# Designing a minibinder against a Siphonobacter MarR family regulator

The target is a MarR family transcriptional regulator from Siphonobacter, possibly one domain of the full protein. The site is mostly helical, with a hydrophobic patch set among basic and acidic side chains. The binder is a 92-residue helical miniprotein that faces it mainly with helices 1 and 3.

Target sequence: MKKLTEDIIVTNLESQLGNSVAISFNMVNMLMVRLLDREYIRRGFTFQFDQVPVLAIVHLAGDSLLSQQDIATLIKRDKSSVRRSLQVLERDGYVQTLADTADKRKKLIRLTDKGKLVVEMAFSTASRFDDFLAKELSTDELDQLNQTLKKMHALYERQLAD

Starting binder: GLTPEERRELHRRIRVNAREMLAITLDLFPVLDNKKDTEEERKAKLRAIYRRLAALKAKTAAIGKEIGEEDLQYKDVMDLINIAMRFIRKLT

Predicted starting complex, target first:
């Protein structure tokens, strides 16, 4: 009964607002995040999906060590939010901080061995969601969706820069 | 082809293996976190975990032959096993 009532509420909101892109995008995103967080728990990860961008950018930097500010700039999040994420990730053994020899006030971030392993597993988990979509949606549908999302991303970035 | 009941039973067996993968992952994390082990002690523990993963891989692959290797639940578990095995090999 409770789950059915919640589904009715969501459906009514969508009907009342029509085919709002903003509402539809938010609803899809909320479900995706819930599904990914559930899968991360099942794999023994102690981080949530919203911390993955921090892990991912440190991983993609490879041997190039990044500061907290570099991470915040690259993933377009405020520095205090990134700092809080890094504190949790370091506590749980996924990252460690290093002192910059040129500027001791500057902390550089690297993945631990545990962090490197879980980032690869987290990417694999997210890739399975793309595989699921590819079985249910056509290539044309997915290509058009990706094209449209890229356009929206560019438009929103321009609005924020104004 | 597989009946829906046969597919559900194969998926149940995959979920058992996924729980075993979780148990192995939870045993692996302390090995990676440990700062007191010598390099040789760490490698010995990693090799023991590698053997457990190899055994799980064999059990999972057998299910893959029955359900089809494109099955998403099978691919999910097998990818995690292979990621962990490759990772350990680089450390040992």
């Amino acid at each position: 009964m409770k789950k059915l009532t919640e589904d009715i509420i969501v459906t009514n909101l969508e009907s009342q607002l029509g085919n709002s892109v903003a509402i539809s995008f938010n609803m899809v995103n909320m479900l995706m995040v819930r599904l990914l967080d559930r899968e991360y728990i099942r794999r023994g990860f102690t981080f949530q999906f919203d911390q993955v961008p921090v892990l991912a950018i440190v991983h993609l930097a490879g041997d190039s060590l990044l500061s907290q500010q570099d991470i915040a700039t690259l993933i377009k999040r405020d520095k205090s939010s990134v700092r809080r994420s890094l504190q949790v990730l370091e506590r749980d053994g996924y990252v460690q901080t290093l002192a910059d020899t040129a500027d001791k006030r500057k902390k550089l971030i690297r993945l631990t061995d545990k962090g490197k392993l879980v980032v690869e597993m987290a990417f694999s988990t997210a890739s399975r969601f793309d595989d699921f979509l590819a079985k249910e949606l056509s290539t044309d549908e997915l290509d058009q969706l990706n094209q449209t999302l890229k356009k929206m991303h560019a438009l929103y970035e321009r609005q924020l820069a104004d | 082809g597989l009946t829906p009941e046969e597919r559900r039973e194969l998926h149940r067996r995959i979920r058992v293996n996924a729980r075993e993968m979780l148990a192995i992952t939870l045993d692996l994390f302390p090995v990676l976190d440990n700062k007191k082990d010598t390099e040789e002690e760490r490698k010995a523990k990693l090799r023991a975990i590698y053997r457990r993963l190899a055994a799980l891989k064999a059990k999972t692959a057998a299910i893959g032959k029955e359900i089809g290797e494109e099955d998403l639940q099978y691919k999910d578990v097998m990818d995690l096993i292979n990621i962990a095995m490759r990772f350990i090999r680089k450390l040992t």

Every structure and outcome here is a computed prediction, and none is measured. Each design modifies the running best, initially the starting binder, and its substitutions carry forward only if it ranks better.

## 1. Thr60 to Val

Changing binder Thr60 to Val leaves predicted affinity about the same. Neither side chain at this helix 2 position holds a contact with the target, so replacing a hydroxyl with a methyl plausibly matters little. Thr60 stays.

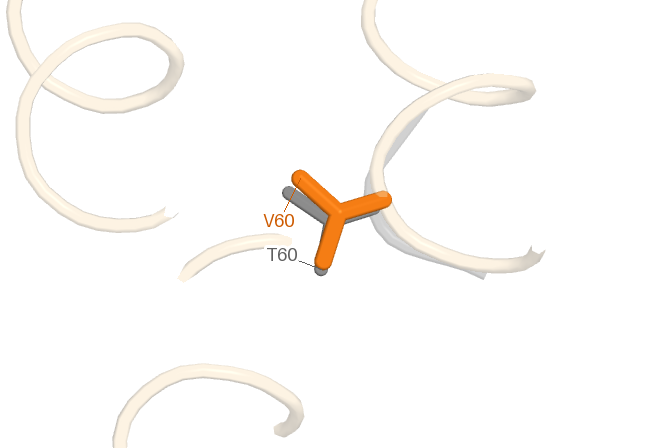
Thr60 to Val, with no target residue near enough to draw; close-ups show the old side chain in gray, the new in orange and target residues in blue. Each close-up shows one of several predicted models, with close polar atoms joined by dashes; the description keeps to bonds found in a majority of the models.

## 2. Asp33 to Glu

With Asp33 to Glu in helix 1, the design ranks worse. Asp33 forms a salt bridge with target Lys114, whereas the longer Glu finds no lasting partner. Binder Leu28 and Phe29 also lose contact with target Leu117 and Val118, respectively, suggesting that keeping the charge does not preserve the fit.

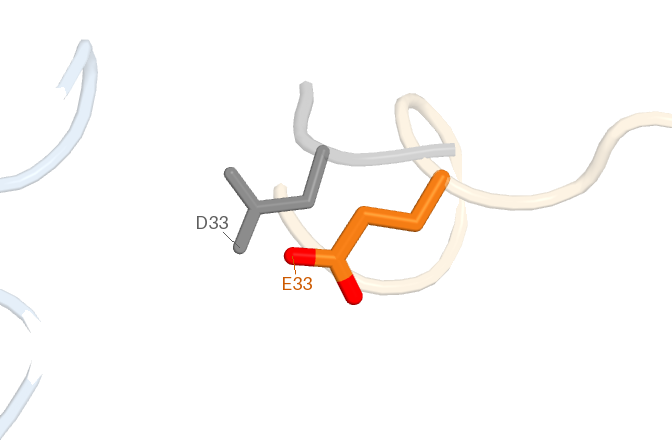
Asp33 to Glu, with the old binder overlaid on the new pose and no target residue within drawing range.

## 3. Glu70 to Pro, Asp79 to Tyr, Phe87 to Ile

Together, Glu70 to Pro, Asp79 to Tyr and Phe87 to Ile are predicted to impair binding greatly. The loop residue Glu70 only grazes target Lys135, and Pro loses even that. In helix 3, Tyr79 trades a salt bridge with target Arg128 for packing against Ser124. Ile87 keeps target Leu117 but gives up Asp113 and Lys116. The lost charge pair is a plausible cause, though no substitution is isolated.

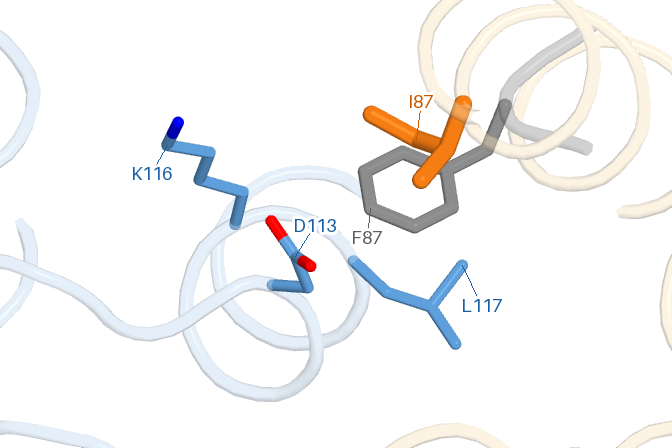
Phe87 to Ile beside target Asp113, Lys116 and Leu117.

## 4. Leu28 to Ile, Asp33 to Glu, Phe87 to Tyr

The combination of Leu28 to Ile, Asp33 to Glu and Phe87 to Tyr ranks level with the running best. The binder shifts: Ile28 leaves target Leu117, Glu33 again misses Lys114, and Tyr87 retains only Leu117. New contacts from binder Arg15 and Ala18 also appear with Glu33 alone, so they do not explain why this design fares better than that one. It is not carried forward.

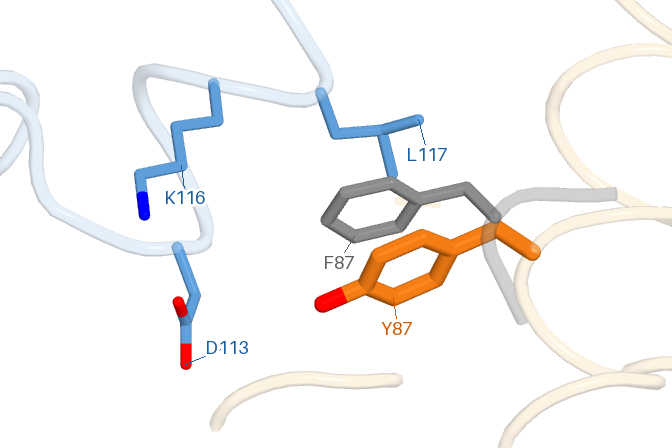
Phe87 to Tyr with target Asp113, Lys116 and Leu117.

## 5. Asp33 to Gly

Asp33 to Gly is expected to give a far weaker binder. No reliable placement on the target emerges. Gly removes the carboxylate that pairs with target Lys114 and also tends to destabilize helices, and either effect could contribute.

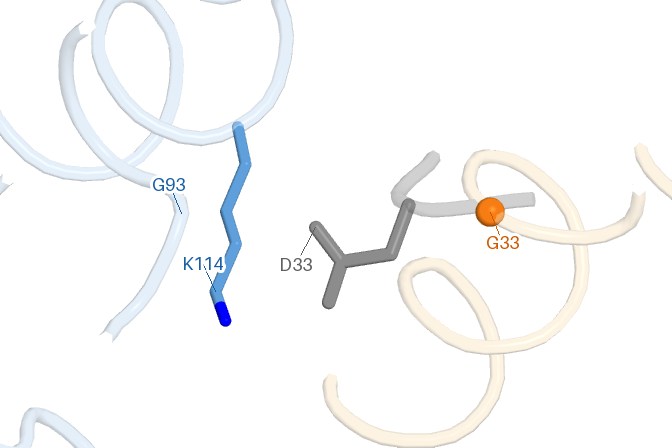
Asp33 to Gly, overlaid on the earlier design's pose near target Gly93 and Lys114.

## 6. Leu22 to His

Predicted affinity is essentially unchanged by Leu22 to His. Both side chains lie against target Arg42 and Arg43, so this helix 1 position appears to tolerate a more polar ring. Binder Leu26 and Phe29 gain contacts with target loop residues Gly44 and Phe45, without a clear benefit. Leu22 remains.

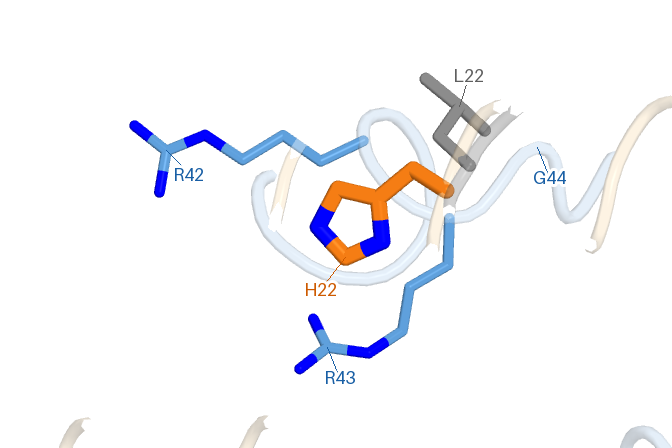
Leu22 to His next to target Arg42, Arg43 and Gly44.

## 7. Lys75 to Tyr

Lys75 to Tyr in helix 3 makes no clear difference to the ranking. Lys75 pairs with target Asp131 but sits near the like charge of Arg128. Tyr drops both interactions and rests against Arg128, while binder Asp79 gains a hydrogen bond to target Ser124. The gains and losses may cancel, and Lys75 is kept.

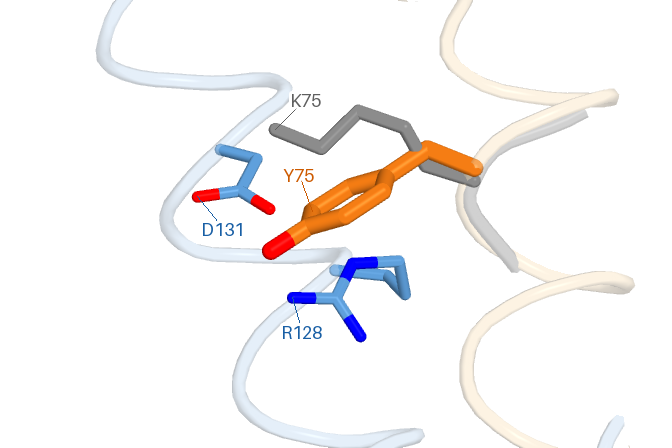
Lys75 to Tyr beside target Arg128 and Asp131.

## 8. Asp76 to Glu

Asp76 to Glu is neither superior nor inferior by the score. Either acid at this helix 3 position bridges to target Arg43, lies against Arg128 and sits near the like-charged Glu39. The extra methylene seems to be accommodated without adding anything, and Asp76 stays.

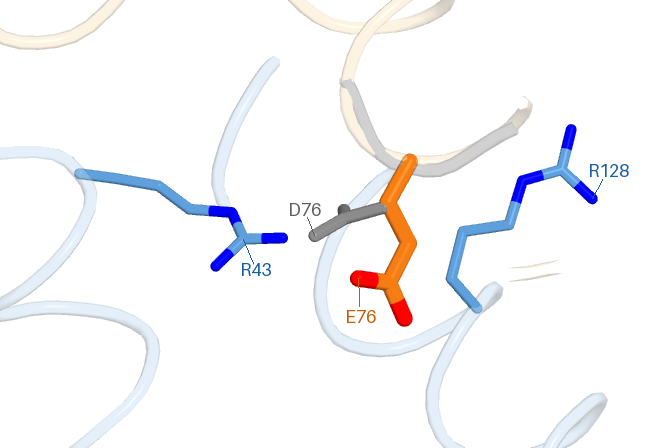
Asp76 to Glu with target Arg43 and Arg128.

## 9. Leu72 to Ile, Ile83 to Thr, Leu91 to Lys

Predicted affinity decreases sharply with Leu72 to Ile, Ile83 to Thr and Leu91 to Lys, all in helix 3. Ile72 preserves the contacts with target Asp131, Phe132 and Lys135, and Lys91 turns packing against Asp113 into a salt bridge. The smaller, polar Thr83 only brushes target Glu120 and Met121, which Ile covers, and helix 1 loses contact with Leu117 and Val118. Reduced hydrophobic packing may outweigh the new charge pair.

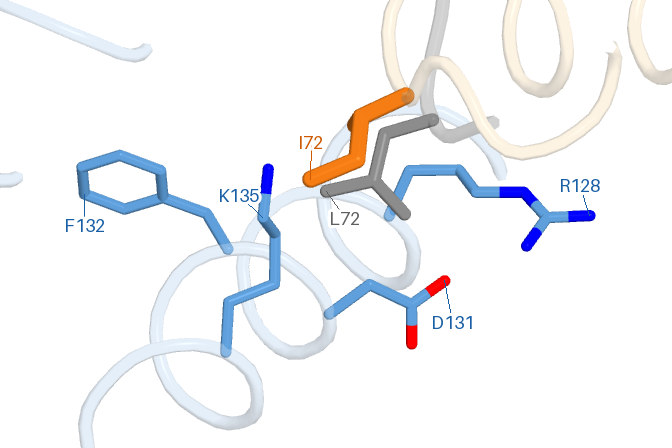
Leu72 to Ile among target Arg128, Asp131, Phe132 and Lys135.

## 10. Phe29 to His

The single substitution Phe29 to His ranks far worse. Phe29 reaches from helix 1 to target Val118 and Lys114, but with His the binder has no dependable modelled position. A smaller, more polar ring probably suits this hydrophobic surface poorly.

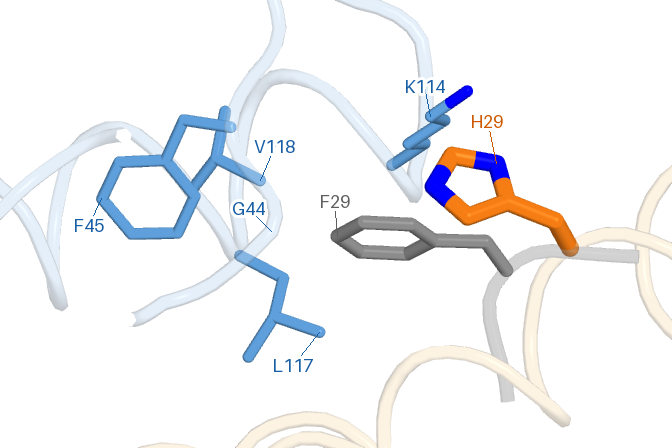
Phe29 to His, overlaid on the earlier design's pose with target Phe45, Lys114, Leu117 and Val118.

## 11. Phe29 to Leu, Leu72 to Ile, Asp76 to Leu

A design with Phe29 to Leu, Leu72 to Ile and Asp76 to Leu is inferior by the score. Leu29 still meets target Lys114 and Val118, consistent with a preference for nonpolar side chains there. Ile72 loses target Phe132, and Leu76 gives up the Arg43 salt bridge while escaping Glu39. The cost cannot be assigned to any one substitution.

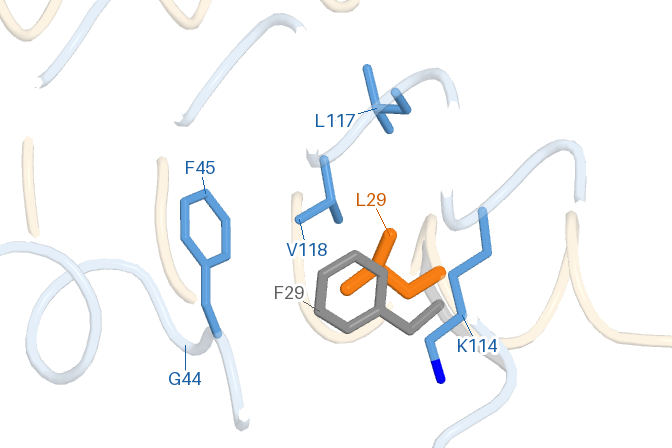
Phe29 to Leu near target Phe45, Lys114, Leu117 and Val118.

## 12. Asp76 to Ala, Ile83 to Phe, Ala84 to Met

Combining Asp76 to Ala, Ile83 to Phe and Ala84 to Met is expected to make a much weaker binder. Phe83 and Met84 add packing against target Leu117. Ala76 has a backbone hydrogen bond to target Arg128 but cannot form the Arg43 salt bridge, and binder Leu72 loses target Asp131 and Phe132. The added bulk may unseat helix 3, or the missing acid may be responsible.

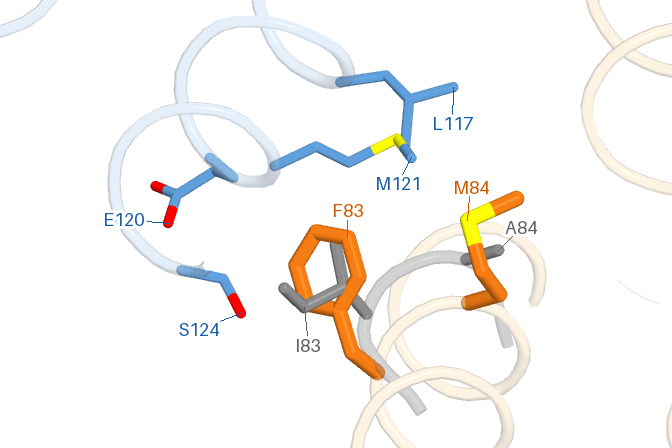
Ile83 to Phe and Ala84 to Met facing target Leu117, Glu120, Met121 and Ser124.

## 13. Arg42 to Gln, Lys75 to Glu, Leu80 to Phe

Changing binder Arg42 to Gln, Lys75 to Glu and Leu80 to Phe is predicted to impair binding. Gln42, in helix 2, loses the salt bridge to target Asp113. Glu75 loses the one to Asp131 and scarcely reaches Arg128. In helix 3, Phe80 adds target Phe45 to the Arg43 and Met121 contacts that Leu makes, but this apparently fails to offset the losses.

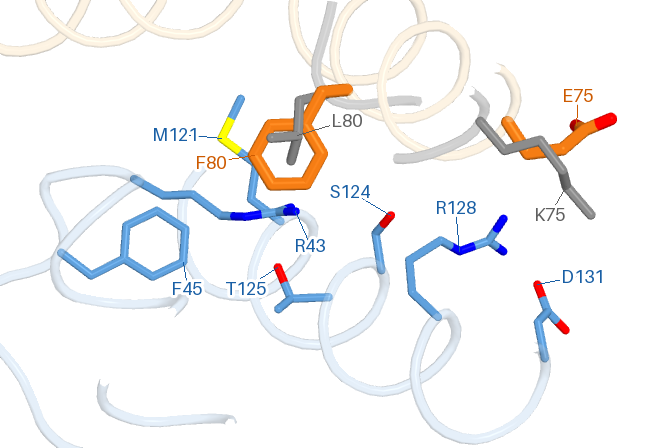
Leu80 to Phe and Lys75 to Glu with target Arg43, Phe45, Met121, Arg128 and Asp131.

## 14. Leu28 to Phe

With Leu28 to Phe, predicted affinity decreases steeply. Leu28 rests on target Leu117, whereas Phe meets Asp113 in a displaced pose, and binder Phe29 loses target Val118. Ile28 also leaves Leu117 in design 4 without a net penalty, so the ring's bulk may matter more than that lost contact.

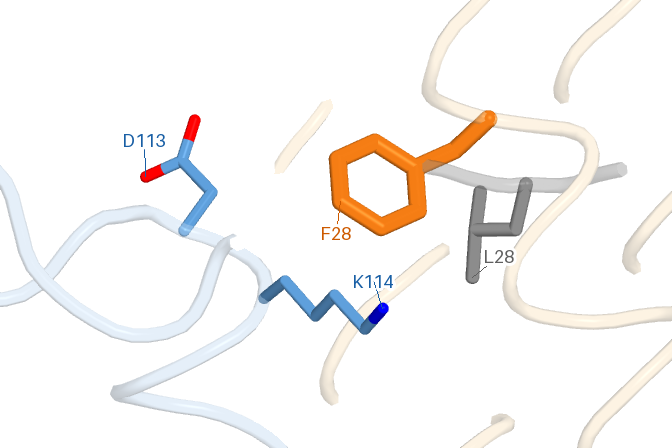
Leu28 to Phe near target Asp113 and Lys114, with the old binder overlaid on the new pose.

## 15. Leu22 to Ile, Phe29 to Gln, Phe87 to Asn

Leu22 to Ile, Phe29 to Gln and Phe87 to Asn together rank far worse. The binder cannot be placed with confidence, so the new contacts are unknown. Gln29 is a reasonable suspect, because it puts a polar group where Phe meets target Val118, as His does in design 10.

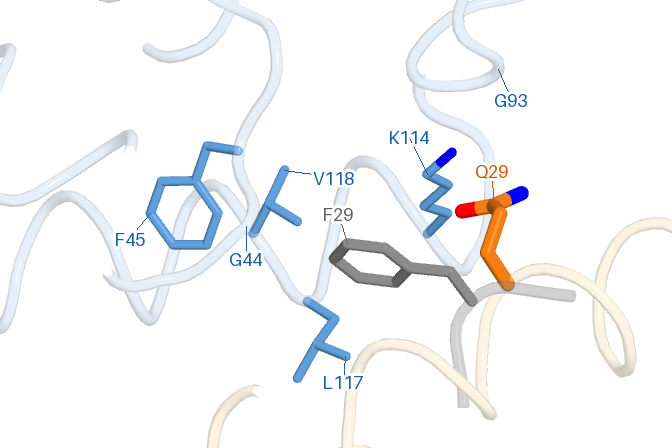
Phe29 to Gln, overlaid on the earlier design's pose with target Phe45, Lys114, Leu117 and Val118.

## 16. Leu80 to Asp

Leu80 to Asp is predicted to improve binding, and the design becomes the running best. Asp gives up Leu's contact with target Met121, stays against Arg43, and forms salt bridges with Arg43 and Arg128. Binder Asp76 now also pairs with Arg128, and Phe29 reaches target Phe45. A carboxylate probably suits the space between these arginines better than a hydrocarbon does.

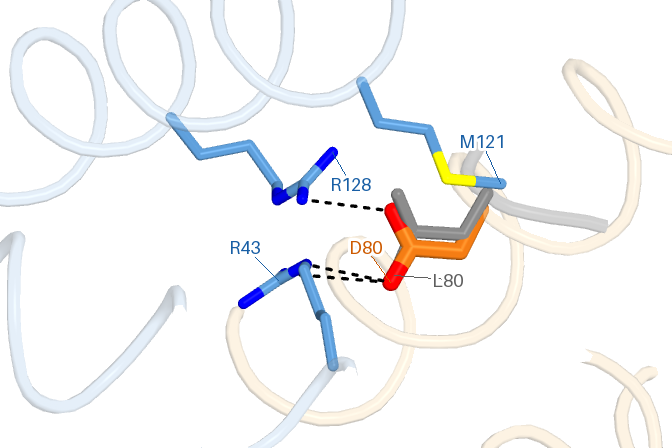
Leu80 to Asp among target Arg43, Met121 and Arg128.

## 17. Pro30 to Ala, Lys35 to Thr, Phe87 to Asn

Added to the Asp80 design, Pro30 to Ala, Lys35 to Thr and Phe87 to Asn rank better and are carried forward. Asn87 loses target Asp113 and Lys116, keeps Leu117 and gains a hydrogen bond to Glu120. Position 30 in helix 1 and position 35 in a loop have no stable target contact before or after. Removing the proline may still help the helix settle, as binder Phe29 now reaches target Leu117. The credit belongs to the set.

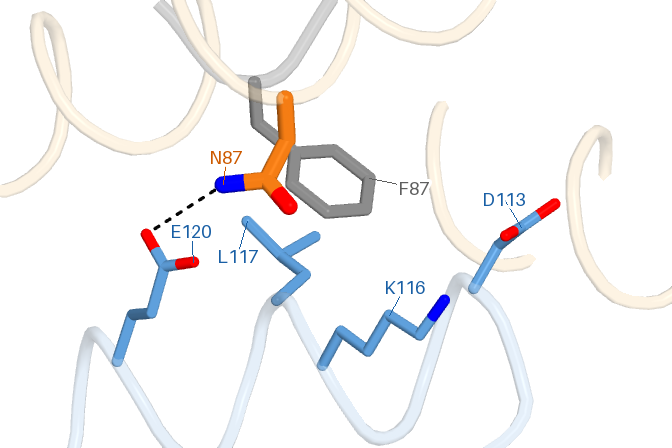
Phe87 to Asn beside target Asp113, Lys116, Leu117 and Glu120.

## The best design

Design 17 is the best overall, carrying Pro30 to Ala, Lys35 to Thr, Leu80 to Asp and Phe87 to Asn. It ranks far better than the starting binder, and its interface is predicted with confidence.

Final binder: GLTPEERRELHRRIRVNAREMLAITLDLFAVLDNTKDTEEERKAKLRAIYRRLAALKAKTAAIGKEIGEEDLQYKDVMDDINIAMRNIRKLT

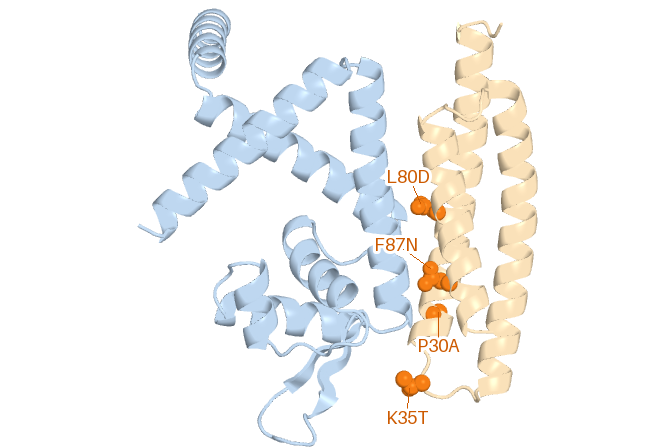
The final complex, with the target in pale blue, the binder in pale orange and the side chains that differ from the start as orange spheres.

## What this target wants

The predictions favor hydrophobic contact with target Phe45, Leu117, Val118 and Met121. Binder Phe29 is central, supported by Leu28 and Ile83, while Leu72 covers target Phe132 farther along the site.

Around this patch, they favor complementary charge. Binder acids at 76, 79 and 80 face target Arg43 and Arg128, with Asp80 the only substitution to improve the ranking on its own. Binder Asp33 pairs with target Lys114, and binder Arg42 with target Asp113. Position 87 can be a small polar residue that hydrogen bonds to target Glu120, at least alongside the other final substitutions. His22, Tyr75 and Glu76 are each tolerated in the starting binder.

The predictions argue against polar residues at binder position 29, Phe at 28, and Gly or a lone change to Glu at 33. Removing the acid at 76 or 79, or replacing Ile83, also looks unfavorable, though that evidence comes only from combined substitutions.